# Side-chain replacements in a nanobody designed against YacB

A binder at this site must accommodate both helix and strand, on a surface where charged and nonpolar side chains lie close together. Burying the nonpolar groups is generally favorable, but burying a charge without a partner is costly. The target is YacB, a bacterial type II toxin-antitoxin system toxin.

Target sequence: EQNLMAAIELDERIGYSASSLAGQPHKGRNGRVEGTRELVIHPHFVLVYEVDGQWGKVYILRVLHTAQKWP

Starting nanobody: QVQLVESGGGSVQAGGSLRLSCAASGSIFSGNMVAWFRQAPGKGREGVAVIRDGTAYADAVKGRFTISQDNAKNTLYLQMNSLKPEDTAMYYCAARLGWIVDYDDPEPARKWYWGQGTQVTVSS

Folding the sequences together gives this model.
């Protein structure tokens, strides 16, 4: 169980990192899963995302803690 | 534009129940963090409950309040049971729009969107 303030703080960090991709959608590294990219947003957290250049969108697929298996 | 409208507030005796509703002007609740906050007179605004994938609650309301959503109706709910006088506050619905980012408009990912609030008053 994640406490309330930690959940809010993590979502805010995710949002700030995600918004930075609007101008540089490919700045993350190629992801371990084909078709995805990965952006380190904190020493222990990686943001996995896809770029939809046709519709001008970035989709955040998940946030990984470095101890989690992925794929 | 995103609009959030709360309803369901009112006066109730301690031990009573209320259910708050928040209607959204679009399909904004699916996939985003949505939440209830509250602000008592003379105090800062505080988080009450959030929902995205799972739920989290402030310690003061655990076991008494339940957040839920109905994405088909674009509606967020807060079921409040066993109300106490210290629950008296203005309750606000809030949302973040951060997991899909438009190239042309990244600002929604960085901020909360707020409703106008609904008053809950619990008398002893």
């Amino acid at each position: 169980e994640q406490n309330l303030m930690a959940a809010i703080e993590l979502d805010e960090r995710i949002g700030y990192s995600a918004s930075s991709l609007a101008g540089q959608p490919h700045k993350g590294r190629n992801g371990r899963v084909e078709g995805t990219r990965e952006l380190v947003i904190h020493p222990h957290f990686v943001l996995v995302y896809e770029v939809d250049g046709q519709w001008g969108k970035v989709y955040i697929l998940r946030v990984l803690h470095t101890a989690q298996k992925w794929p | 534009q995103v609009q959030l409208v709360e309803s369901g507030g009112g006066s109730v005796q301690a031990g009573g129940s209320l259910r708050l509703s928040c209607a959204a002007s679009g399909s904004i609740f699916s996939g985003n963090m949505v939440a209830w906050f509250r602000q008592a007179p003379g105090k800062g605004r505080e988080g009450v409950a959030v929902i995205r994938d799972g739920t989290a609650y402030a310690d003061a309301v655990k076991g008494r309040f339940t957040i839920s959503q109905d994405n088909a109706k674009n509606t967020l709910y807060l079921q409040m049971n066993s109300l106490k006088p210290e629950d008296t506050a203005m309750y606000y619905c809030a949302a973040r729009l951060g997991w899909i980012v438009d190239y042309d408009d990244p600002e929604p990912a960085r901020k909360w969107y707020w409703g106008q609030g609904t008053q809950v008053t619990v008398s002893s």

All structures and binding changes here are computed, not measured in the laboratory. Residues are numbered sequentially along each chain, without an antibody numbering scheme. Each mutant is made from and compared with the baseline, the best design so far.

## 1. R96→Y

Binder R96 lies in CDR3 and has no assignable contacts, because the starting design cannot be placed reliably on the target. With tyrosine, predicted affinity falls. The pose remains uncertain, leaving the cause unclear, and R96 stays.

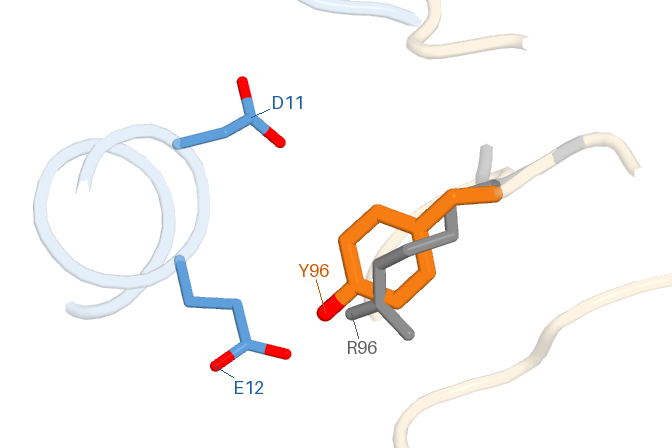
R96→Y near target D11 and E12, with the old binder overlaid on the new pose (old side chain gray, new orange, target residues blue). Here and below, any dashes link polar atoms that lie close in one sampled model; the discussion ignores those that don't recur across predictions.

## 2. W99→Y, I100→V and A109→G

These CDR3 residues also lack defined contacts, and each replacement is smaller than the original. The combination is predicted to be deleterious and is dropped. No dependable pose emerges to explain why.

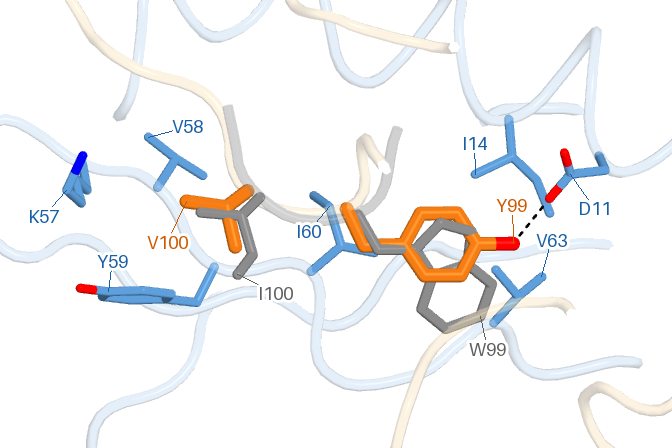
W99→Y and I100→V with target D11, I14, K57 to I60 and V63.

## 3. G98→K, W99→Y and D102→Y

Starting from the same uncertain complex, this mutant adds a positive charge to CDR3, removes a negative one and shrinks an aromatic ring system. Predicted affinity rises, and it becomes the baseline.

A defined pose appears. K98 forms a salt bridge with target D11 and lies against helical I14, Y99 makes a backbone hydrogen bond with the backbone of target I60, and Y102 rests on target K57. Charge pairing and strand pairing plausibly locate the loop, although no single replacement can be credited.

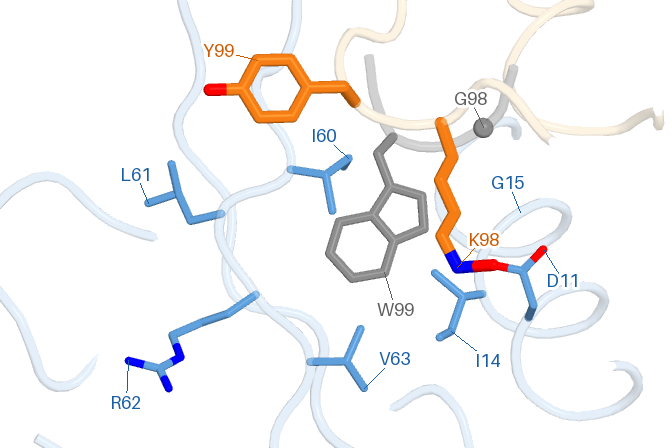
W99→Y and G98→K with target D11, I14, G15 and I60 to V63.

## 4. Y57→F

Binder Y57, in CDR2, only grazes target L4. Removing its hydroxyl is predicted to stabilize the complex, so the replacement is carried forward.

F57 is equally peripheral. Elsewhere, R96 stops packing against target D11, V101 leaves target A22, and P106 loses its hydrogen bond to target S19. These contacts do not explain the gain.

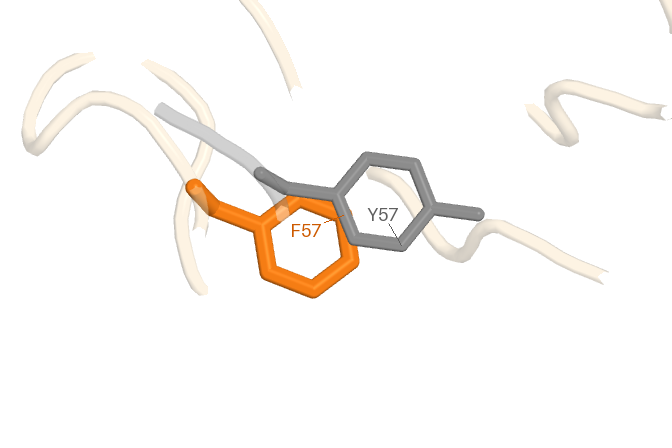
Y57→F, with no target residue near enough to be drawn.

## 5. F57→Y, I100→V and P108→G

Binder F57 skims target L4, I100 lies against target strand residues K57 and Y59, and P108 has no persistent partner. Together the replacements are expected to help, and all enter the baseline.

The restored Y57 and the smaller V100 keep their predecessors' partners, while G108 remains free. R52 now meets target D11, R96 forms a salt bridge with target E12, and P106 regains its bond to target S19, which R110 leaves. A resettling of the loops may account for the gain.

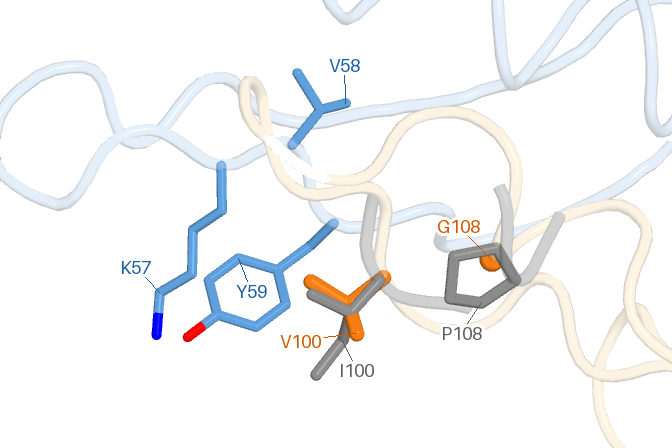
I100→V and P108→G with target K57, V58 and Y59.

## 6. T55→H, Y57→M and V101→W

In CDR2, T55 makes no lasting contact and Y57 brushes target L4. V101 in CDR3 sits against target A18 and I60 and pairs its backbone with target V58. Predicted affinity falls sharply, and the mutant is discarded.

The pose becomes unreliable. Tryptophan may be too large for the space between helix and strand, but the CDR2 replacements could also contribute.

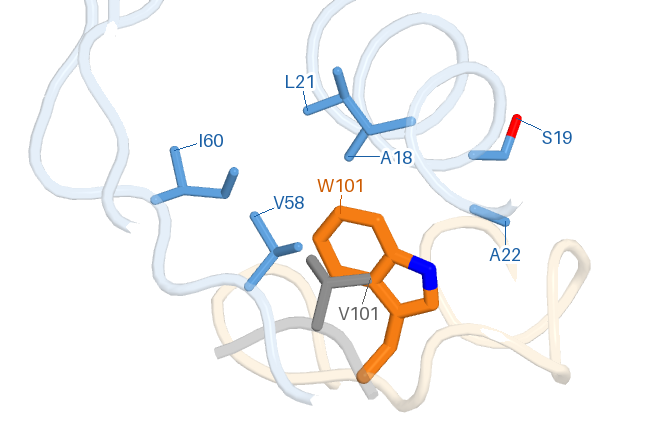
V101→W with target A18, S19, L21, A22, V58 and I60.

## 7. A109→P

A109 in CDR3 lightly touches target helix residues G15, A18 and S19. Proline is predicted to be beneficial and is adopted.

P109 packs against G15 and A18, and binder A56 gains contact with target Q2. Those small helix residues probably leave room for the ring, which may also stiffen the loop.

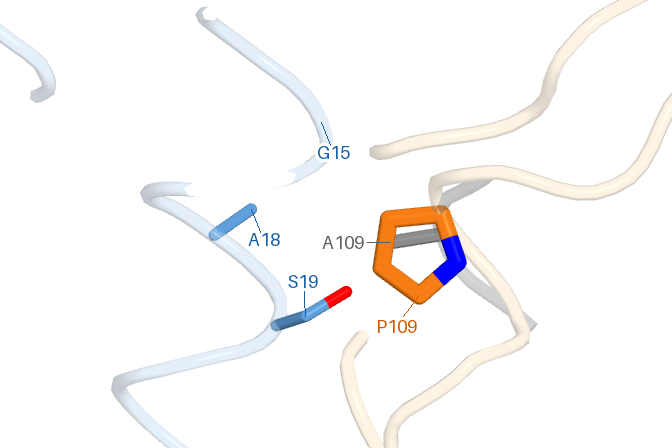
A109→P with target G15, A18 and S19.

## 8. E107→D

E107 in CDR3 makes only glancing contact with target S19. Shortening it is predicted to be neutral, and the baseline stands. D107 keeps the same charge and marginal contact, which may explain the tolerance, although binder A56 loses target Q2.

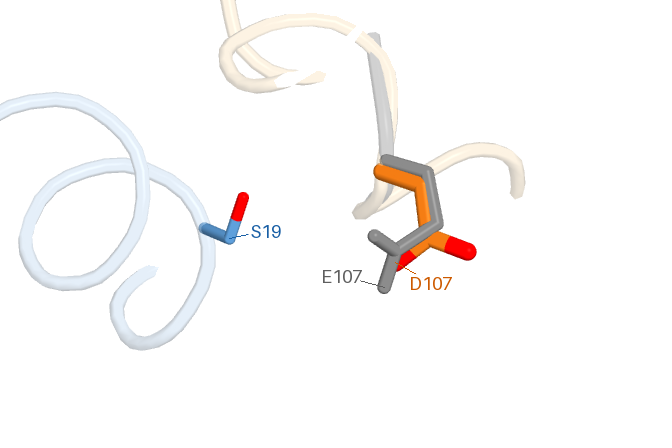
E107→D beside target S19.

## 9. K98→L, Y102→D and E107→D

Within CDR3, K98 pairs with target D11 and lies along I14 and G15, Y102 rests on target K57, and E107 skims target S19. The mutant is predicted to destabilize the complex strongly and is not kept.

L98 retains only I14, and R52 no longer packs against D11. D102 forms a salt bridge with K57, while D107 remains marginal. Since E107→D alone was predicted to be neutral, suspicion falls on positions 98 and 102, where the new ion pair apparently cannot offset what is lost.

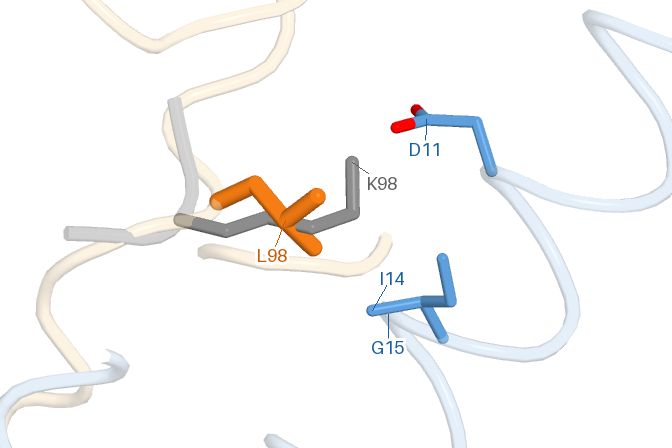
K98→L with target D11, I14 and G15.

## 10. Y57→I, Y103→L and P109→M

Binder Y57 brushes target Q2 and L4, and P109 covers target G15 and A18. Y103, in CDR3, spans target A22, P25, G56 and K57 and pairs backbones with G56. This combination is expected to hurt considerably, so the baseline is retained.

No trustworthy pose remains. Losing the fitted rings at 103 and 109 is a plausible cause, though their effects cannot be separated.

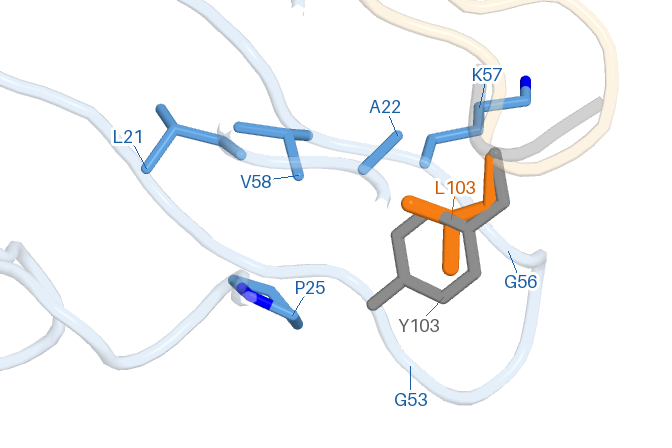
Y103→L with target L21, A22, P25, G53 and G56 to V58.

## 11. V50→A

V50 in CDR2 contacts the nonpolar target helix residues L4 and I8. Predicted affinity is essentially unchanged with alanine, and valine stays. A50 scarcely reaches L4, while binder Y57 picks up target E1. The valine's packing may be dispensable, or the new contact may compensate.

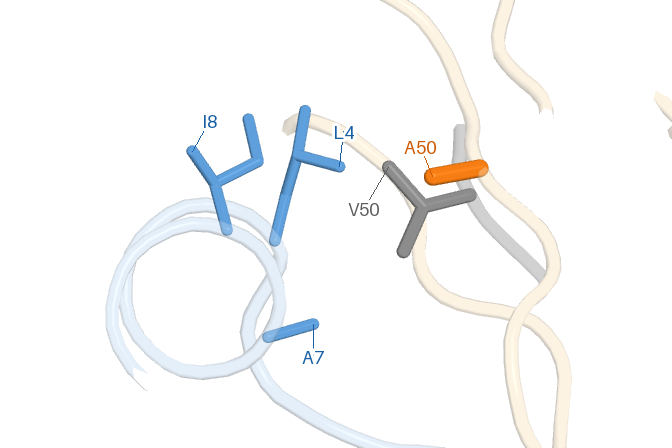
V50→A with target L4, A7 and I8.

## 12. R110→S

R110 in CDR3 forms a salt bridge with target E12 and lies along G15 and Y16. Serine is predicted to be deleterious and is rejected. S110 hydrogen-bonds to target S19 instead, probably a poor exchange for arginine's charge and reach along the helix.

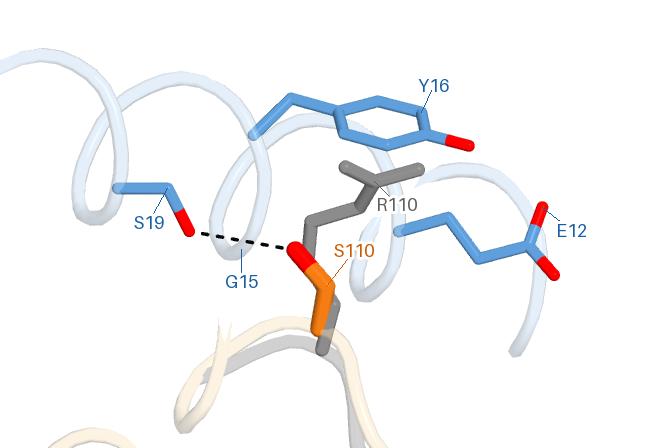
R110→S with target E12, G15, Y16 and S19.

## 13. K98→F, Y99→F and Y102→Q

In the baseline, K98 engages target D11, I14 and G15, Y99 pairs backbones with target I60, and Y102 covers target K57. Predicted affinity falls with these replacements, and none is kept.

F98 packs against I14 and I60, and F99 adds packing on I60 to the backbone bond. Q102 only grazes target A22, G56 and K57. R110 gains target S19, but the K98–D11 and R96–E12 salt bridges disappear, as does R52's packing on D11. Extra nonpolar contact seems not to make up for these losses.

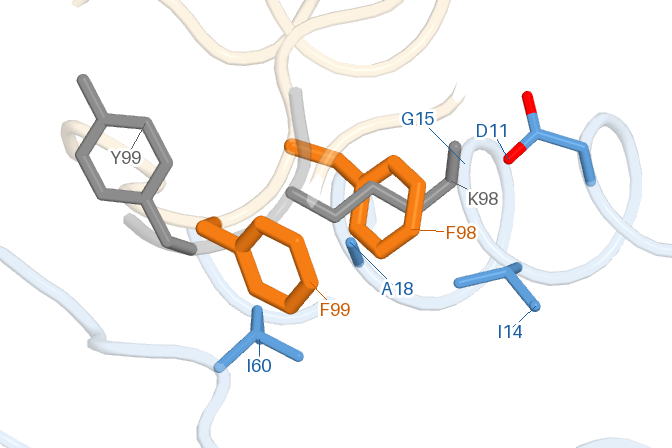
K98→F and Y99→F with target D11, I14, G15, A18 and I60.

## 14. Y103→N

Binder Y103 lies across target A22, P25, G56 and K57, with a backbone bond to G56. Asparagine is predicted to destabilize the complex markedly, so tyrosine remains.

N103 preserves the backbone bond but packs only against G56. This isolated replacement suggests that the broad ring supplies much of the position's value.

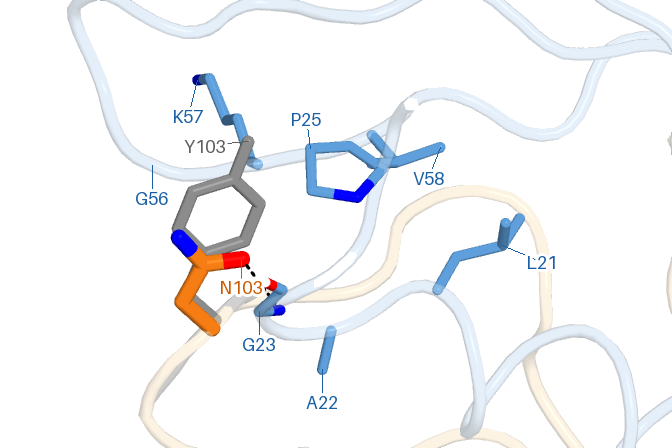
Y103→N with target L21 to G23, P25 and G56 to V58.

## 15. A58→T, Y103→F and P109→G

Binder A58, in CDR2, skims target L4. Y103 spans the patch around target P25, and P109 sits on target G15 and A18. Predicted affinity falls steeply, and the baseline is unchanged.

T58 stays peripheral, and F103 keeps tyrosine's contacts while adding target V58. G109 has no stable partner. P106 gains packing on target S19 and A22, while M33 in CDR1 loses target A7. Loss of proline's packing and rigidity is a likely cause, but the other replacements, including removal of the tyrosine hydroxyl, may matter.

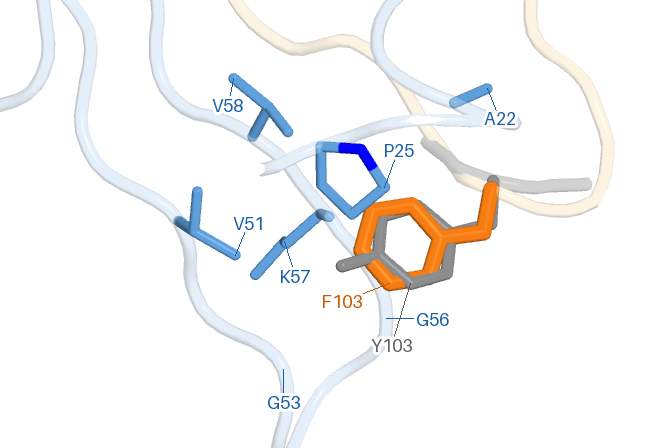
Y103→F with target A22, P25, V51, G53 and G56 to V58.

## 16. P106→W

P106 in CDR3 hydrogen-bonds to target S19 through its backbone. Tryptophan is expected to hurt severely and is not adopted. The mutant cannot be positioned with confidence, perhaps because the bulky ring crowds the helix or because proline holds the loop in shape.

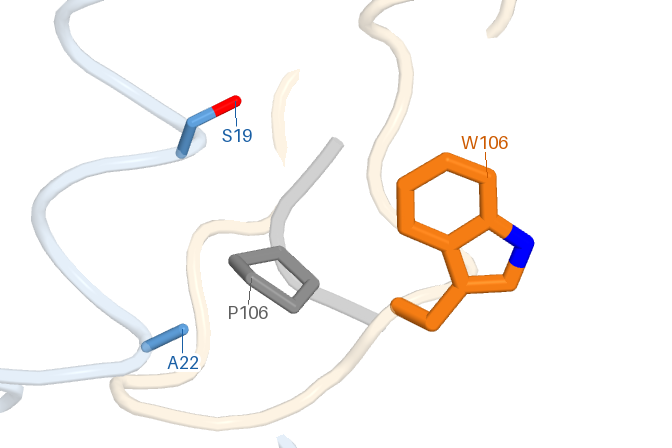
P106→W overlaid on the earlier design's pose, with target S19 and A22.

## The best design and what the predictions favor

Mutant 7 is the best overall, carrying G98→K, W99→Y, I100→V, D102→Y, P108→G and A109→P. Its predicted affinity is far above that of the start, although the modelled interface is only moderately confident.

Final nanobody: QVQLVESGGGSVQAGGSLRLSCAASGSIFSGNMVAWFRQAPGKGREGVAVIRDGTAYADAVKGRFTISQDNAKNTLYLQMNSLKPEDTAMYYCAARLKYVVYYDDPEGPRKWYWGQGTQVTVSS

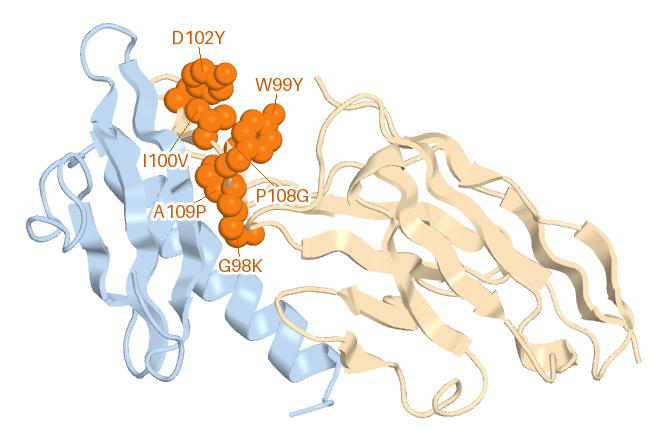
The final complex, with the target pale blue, the binder pale orange and side chains that differ from the start as orange spheres.

The predictions favor an interface carried mainly by CDR3. Long, positive side chains at binder positions 52, 96, 98 and 110 meet acidic target D11 and E12, with the most direct support for R110. Binder Y99, V101 and Y103 pair backbones with target I60, V58 and G56. Compact valine fits at 101, Y102 covers target K57, and position 103 favors a broad aromatic ring against target A22 and P25. Prolines at 106 and 109 suit the helix face from G15 to S19.

Positions 50 and 107 appear to tolerate shorter side chains. The models argue against removing positive charge near the acidic patch, putting a small polar residue at 103, or placing tryptophan at 106 and possibly 101.